Substitutions in a minibinder against a Marinobacter lipoprotein

A tryptophan on a helix, set beside a run of strands and among acidic side chains, is the landmark of this site. The target is an ABC-type transport auxiliary lipoprotein component domain-containing protein from Marinobacter.

Target sequence: MDLGTDGAPTVLPQTHNASLRVETPLASAPFDGSRILIKPTPYEFQAIREARWRDTAPIMIRDHVISHVRTSQAFRNAIVDTSPANAELTLVSELTAFHVMHQNSKLHVIIRLHTELVQNNQRESICVHNWNIMEPVADSQQESIVQGFSKAANRLGNDLTGWMAECVEQSHKAAQN

Starting binder: SPIRVDELSEAERRALFEALLAGVERGDEDADFALGELVWRTPDPEERREYQDRQIIVWRAVRAR

This is the structural model for those sequences.
Amino acid sequence: MDLGTDGAPTVLPQTHNASLRVETPLASAPFDGSRILIKPTPYEFQAIREARWRDTAPIMIRDHVISHVRTSQAFRNAIVDTSPANAELTLVSELTAFHVMHQNSKLHVIIRLHTELVQNNQRESICVHNWNIMEPVADSQQESIVQGFSKAANRLGNDLTGWMAECVEQSHKAAQN
Amino acid sequence: SPIRVDELSEAERRALFEALLAGVERGDEDADFALGELVWRTPDPEERREYQDRQIIVWRAVRAR
């Protein structure tokens, strides 16, 4: 199973003259694997039988985010964390939820991601944000669940890219004062 | 139900922001995620920037503990 392209990435009106490194999100079990997870109670996770993601959840999120960033034209370029190239900015994140659950008696995809945008030469976070993406799922069929994850990831990619662009713009205004 | 941020007045958004930020200071994870949703869905960019500036100050203070 793979995160599809359920929705077009947003192209932003300004390209900031900065390179961006997108790191793989930190994650602990059960979110560091390739199982499709459901949360039937507040205290437990179960894996959906006979289905697996193509990659681990952190890798899929990293790759999805960098694809959105590149398509948005918001930055001069974007590189993965395994690249030896230098970057002015780094997106650091922690994946804390990547599963389905019932919320208000309806099935939802939940993606929770803590993010920090770091200016590398200062070694400080210049913006922070906690993302809680909740996407309704049409039914409990595997195809519907995967489509829900694809929609959630598209929303995350677009919001995260816009947020980083705003963050950089704000940082430039503060430096001019 | 998800927060309908676009249906809140500025005064209602600011009151909710203060309540959620106080939850973040106490270590309430659900408040932190709800704060993120409020802030990002706030339509006015200058209002949103004010919230974001305060978020990072609080986040730094919490991490220093």

Every structure here is predicted, and every binding outcome is inferred from those structures rather than measured.

The binder has 65 residues, so any higher residue number belongs to the target. Each step makes a substitution in the incumbent, the best binder so far, and only a predicted improvement is carried forward.

1. Q: What is the predicted binding consequence of D32Y? A: Decline. D32, on the binder's second helix, rests against the target's N130 and hydrogen-bonds to it. Tyrosine keeps these contacts and also reaches H114, so the contacts alone do not explain the decline. The missing negative charge may matter, and D32 stays.

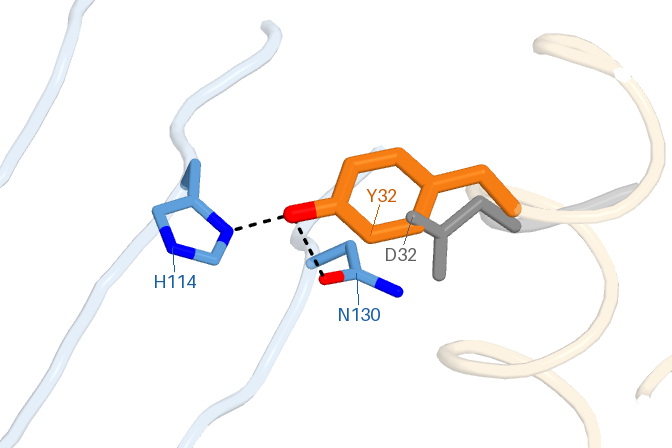
D32Y is shown with the old side chain in gray, the new one in orange, and target residues H114 and N130 in blue. These views use one predicted model apiece and draw its polar contacts as dashes; some don't hold up in repeat predictions, and the text doesn't count them.

2. Q: True or false: R60M would cost the binder some of its predicted binding. A: True, a great deal is lost. R60, on the binder's third helix, forms a salt bridge with the target's E124 and a hydrogen bond to the S125 backbone. With methionine, the binder cannot be placed reliably on the target, plausibly because a nonpolar side chain can supply neither interaction.

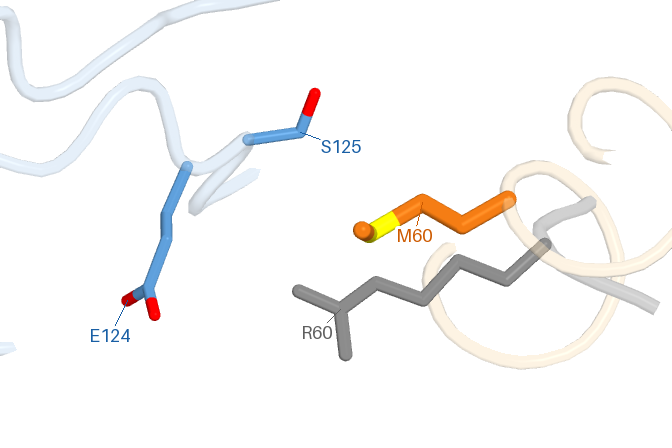
R60M is shown with target residues E124 and S125.

3. Q: What is your best estimate: does I56R strengthen, weaken or preserve binding? A: Weakens, by this prediction. I56, on the third helix, lies along the target strand from S125 to V128. Arginine hydrogen-bonds to the I126 backbone but gives up packing against S125 and C127. Elsewhere, D32 stops packing against N130, and the binder's R63 loses its salt bridge to E116. A flexible, charged side chain seems to cover this strand less well.

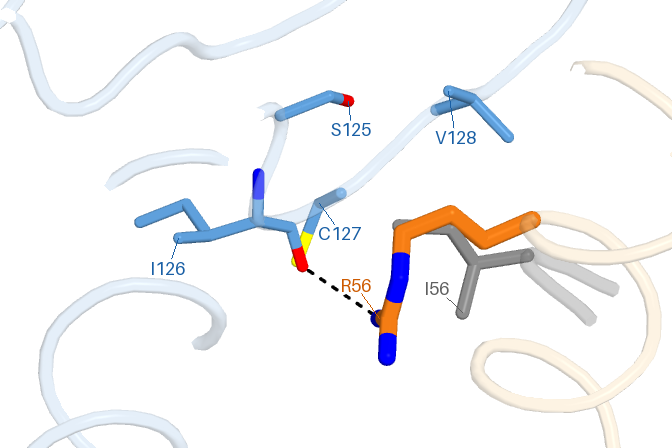
I56R is shown with target residues S125, I126, C127 and V128.

4. Q: True or false: D32N is predicted to strengthen binding. A: False; modelled binding gets weaker. Asparagine retains the N130 contacts, but the binder's D30 loses its salt bridge to R112, G36 its hydrogen bond to H129, and W40 its packing against D159. New polar contacts on the third helix apparently do not compensate. Both replacements for D32 remove its charge, which suggests that the charge is useful.

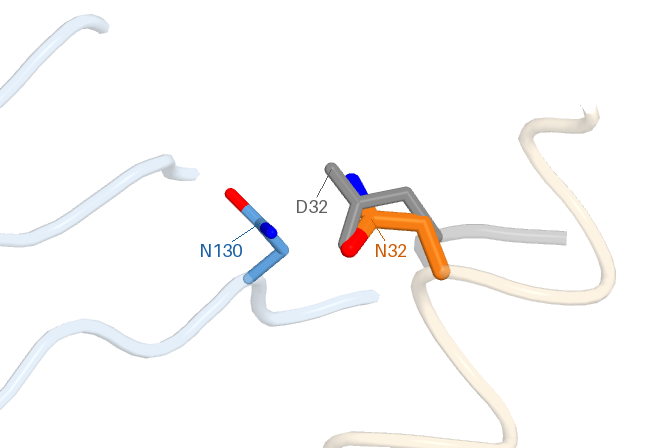
D32N is shown with target residue N130.

5. Q: What effect is I56Y expected to have on binding? A: None. Tyrosine still covers the target's S125, I126 and C127, and trades contact with V128 for a hydrogen bond to the S125 backbone. R60 loses its own bond to that backbone, while D32 and W59 shed some packing. The ring appears to be an adequate cover for the strand, but the incumbent keeps I56.

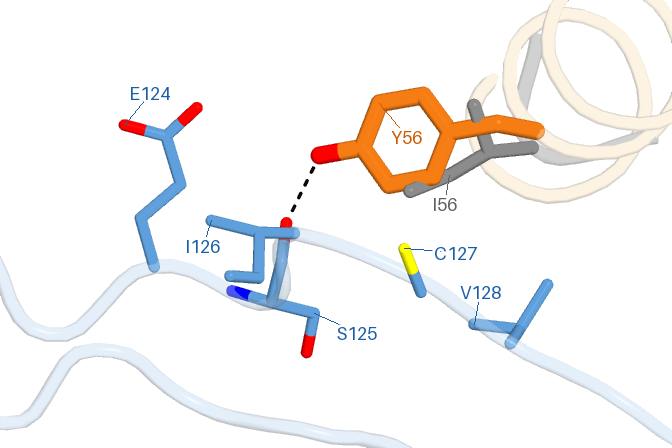
I56Y is shown with target residues E124 through V128.

6. Q: True or false: G36L would cost the binder some binding. A: True, and the predicted loss is large. G36, on the second helix, hydrogen-bonds through its backbone to the target's H129. The leucine variant has no dependable bound arrangement. Glycine probably lets the helix come close to the strand, leaving too little room for a bulky side chain.

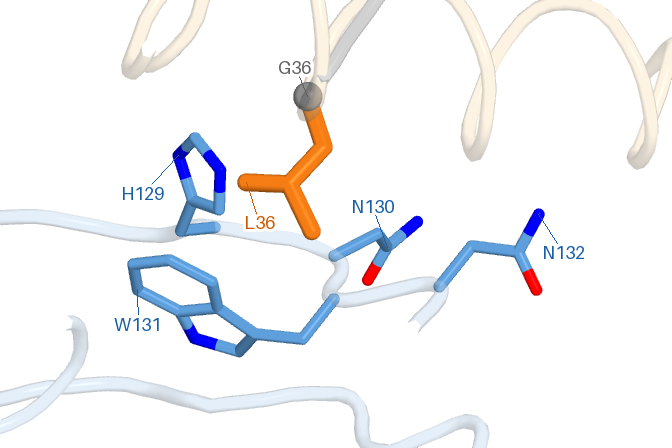
The G36L variant is laid onto the earlier design's pose, with target residues H129, N130, W131 and N132.

7. Q: Would you estimate that S1T strengthens, weakens or preserves binding? A: Preserves it, by this prediction. S1, in the loop that begins the binder, has no lasting contact with the target, and threonine only grazes Q103 and N104. An extra methyl group at such a peripheral position probably matters little, and S1 remains.

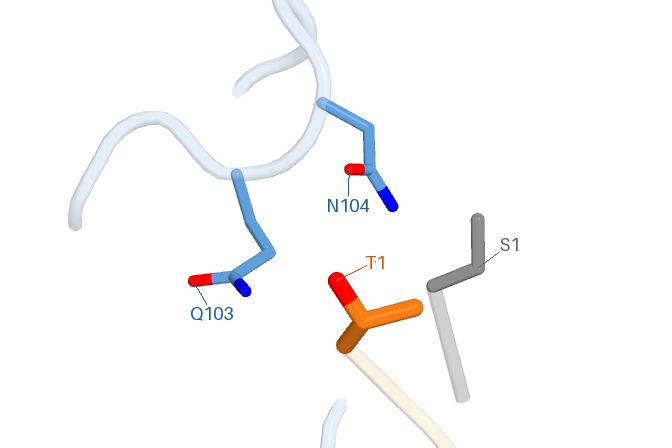
S1T is shown with the old binder laid onto the new pose, near target residues Q103 and N104.

8. Q: True or false: R48D strengthens binding. A: False; predicted binding gets much weaker. R48, on the third helix, forms a salt bridge with the target's E166. With aspartate, no trustworthy complex emerges. The likely reason is that reversing the charge turns attraction to E166 into repulsion.

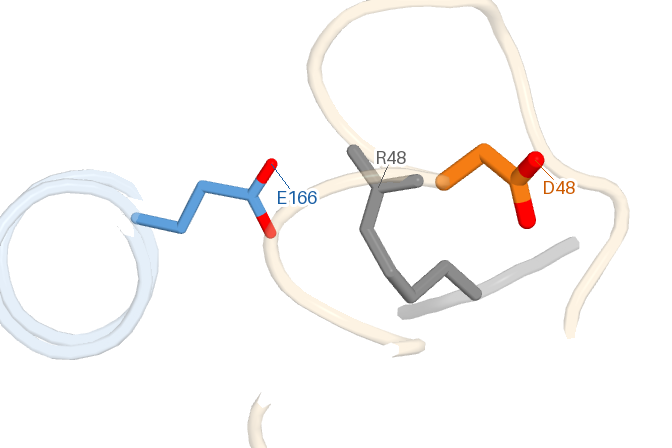
The R48D variant is laid onto the earlier design's pose, with target residue E166.

9. Q: Which word describes the predicted binding consequence of D30E? A: Improvement. Either acid at this second-helix position forms a salt bridge with the target's R112. Glutamate is longer by a methylene group, which may let the charges meet more comfortably. Elsewhere, R60 gains packing against E124 and W59 loses contact with H114. The D30E variant becomes the incumbent.

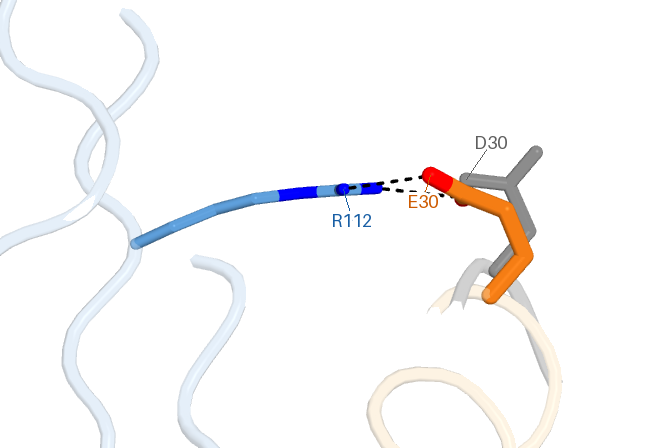
D30E is shown with target residue R112.

10. Q: True or false: W59M would cost the binder some of its modelled binding. A: True, and the loss is severe. In the incumbent, W59 on the third helix spreads across the target's E116, S125 and V128. Methionine touches only V128, and the binder's Q52 loses a hydrogen bond to E166. A slender chain seems unable to replace the broad indole ring.

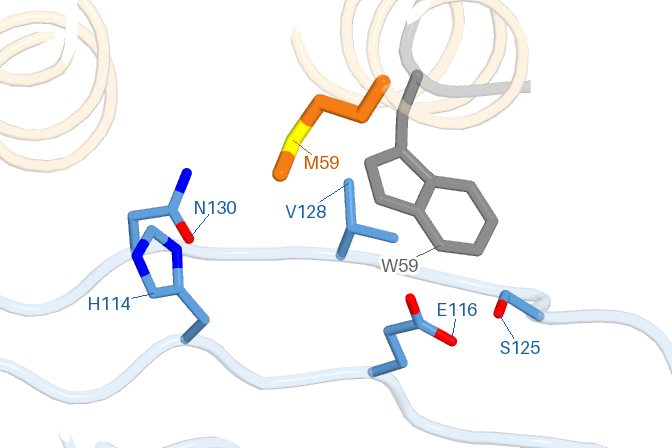
W59M is shown with target residues H114, E116, S125, V128 and N130.

11. Q: By your best estimate, does W59V strengthen, weaken or preserve binding? A: Weakens, as computed. Valine also keeps contact with V128 while losing E116 and S125, which suggests that being hydrophobic is not enough here. The contacts do not show why it suffers less than methionine. W59 stays.

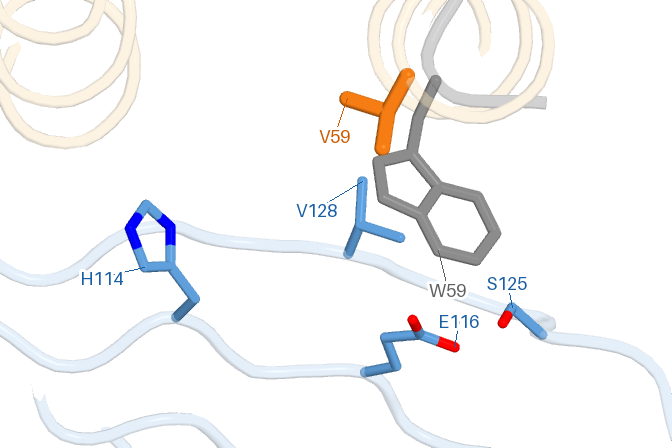
W59V is shown with target residues H114, E116, S125 and V128.

12. Q: True or false: D53A strengthens binding. A: True, predicted binding improves. Neither residue at this third-helix position makes steady contact with the target, and R60 even loses its packing against E124, so the contacts offer no explanation. Alanine favors helices more than aspartate does and may steady this one. D53A joins D30E in the incumbent.

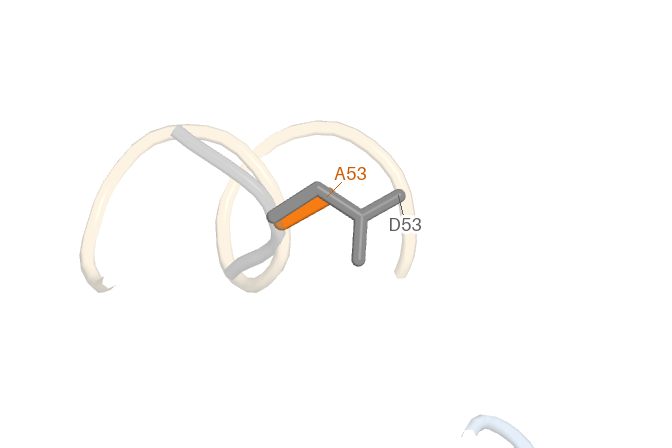
D53A is shown with no target residue close enough to be drawn.

13. Q: What is the computed consequence of Q52M for binding? A: Improvement. Q52, on the third helix, hydrogen-bonds to the target's Q170. Methionine instead nestles against W163, E166 and C167, and R60 regains its packing against E124. A flexible, nonpolar side chain probably suits the tryptophan and cysteine better than an amide does. Q52M is carried forward with D30E and D53A.

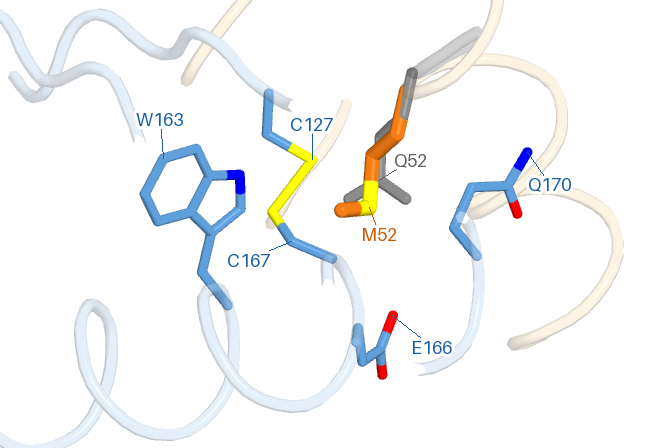
Q52M is shown with target residues C127, W163, E166, C167 and Q170.

14. Q: True or false: R60K would cost the binder some binding. A: False; predicted binding is retained. Lysine keeps the salt bridge to E124 and the hydrogen bond to the S125 backbone, while its packing shifts from E124 to S125. Taken with R60M, this suggests that the position needs a long, positive side chain. With no clear gain, the incumbent keeps R60.

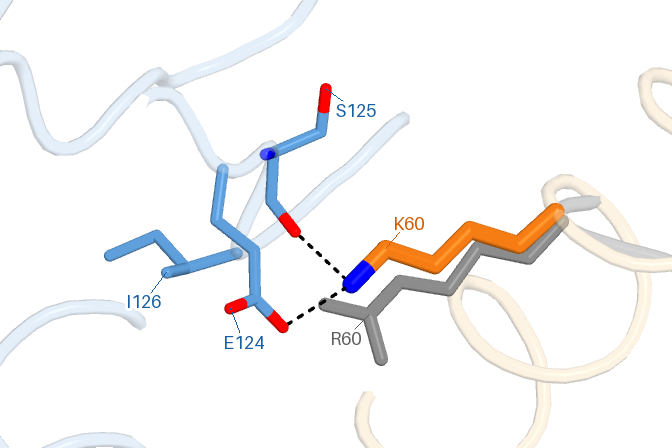
R60K is shown with target residues E124, S125 and I126.

15. Q: Could you estimate whether W40F strengthens, weakens or preserves binding? A: Weakens it greatly, by this prediction. W40, on the second helix, lies against the target's W131, D159, G162, W163 and E166, and hydrogen-bonds to D159. Phenylalanine keeps only the packing against W131 and D159, and the binder's V39 loses contact with H129. The smaller ring, which lacks the indole NH, seems unable to fill this space between strand and helix.

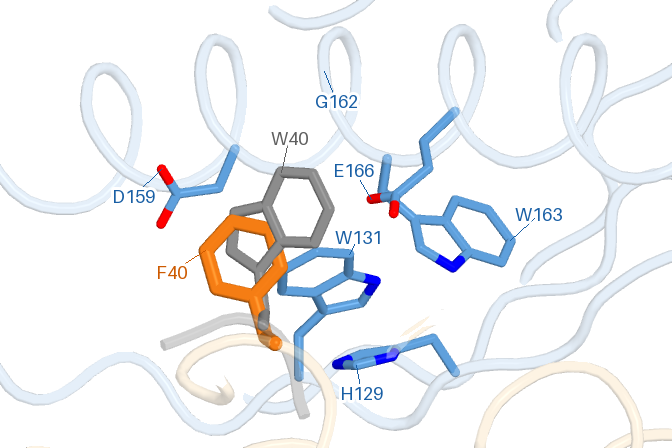
W40F is shown with target residues H129, W131, D159, G162, W163 and E166.

16. Q: True or false: W59K strengthens binding. A: False; binding is expected to get weaker. Lysine touches the target's V128 and adds a hydrogen bond to N130, but loses the packing against E116 and S125. Every replacement tried for W59 gives up that same surface, which points to the breadth of the ring as its main asset.

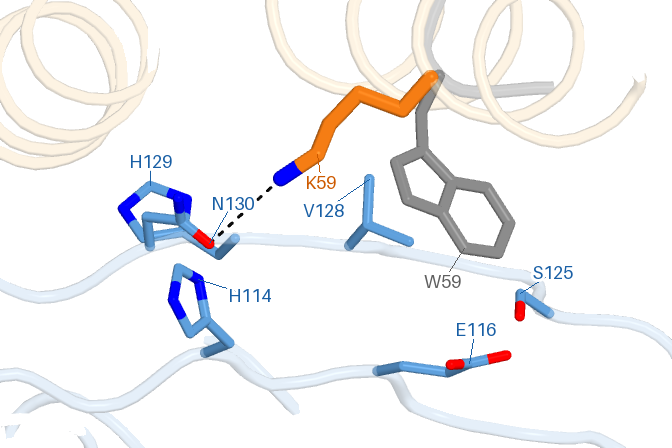
W59K is shown with target residues H114, E116, S125, V128, H129 and N130.

The best design of the series carries D30E, Q52M and D53A. It is predicted to bind far better than the starting binder, and its interface is modelled with confidence.

Final binder: SPIRVDELSEAERRALFEALLAGVERGDEEADFALGELVWRTPDPEERREYMARQIIVWRAVRAR

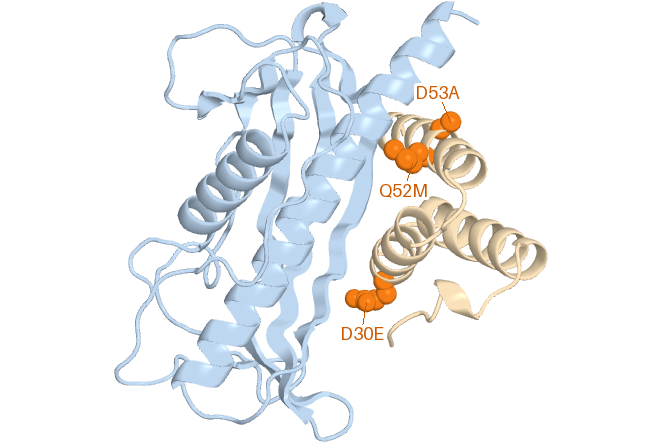
The final complex is shown with the target in pale blue, the binder in pale orange, and the side chains that differ from the start as orange spheres.

What does this target want from a binder? The predictions favor broad packing from the second and third helices. That means tryptophan at binder position 40 against W131 and W163, methionine at 52 against W163 and C167, isoleucine or tyrosine at 56 along the strand around I126, and tryptophan at 59 across E116, S125 and V128. They also favor glycine at 36, next to H129, and alanine over aspartate at 53, away from direct contact.

Around this packing, the predictions favor matched charges: glutamate at 30 for R112, arginine at 48 for E166, and arginine or lysine at 60 for E124, with aspartate kept at 32 beside N130. They argue against bulk at 36, an acid at 48, arginine at 56, removing the charge at 32 or 60, and shrinking the tryptophan at 40 or 59.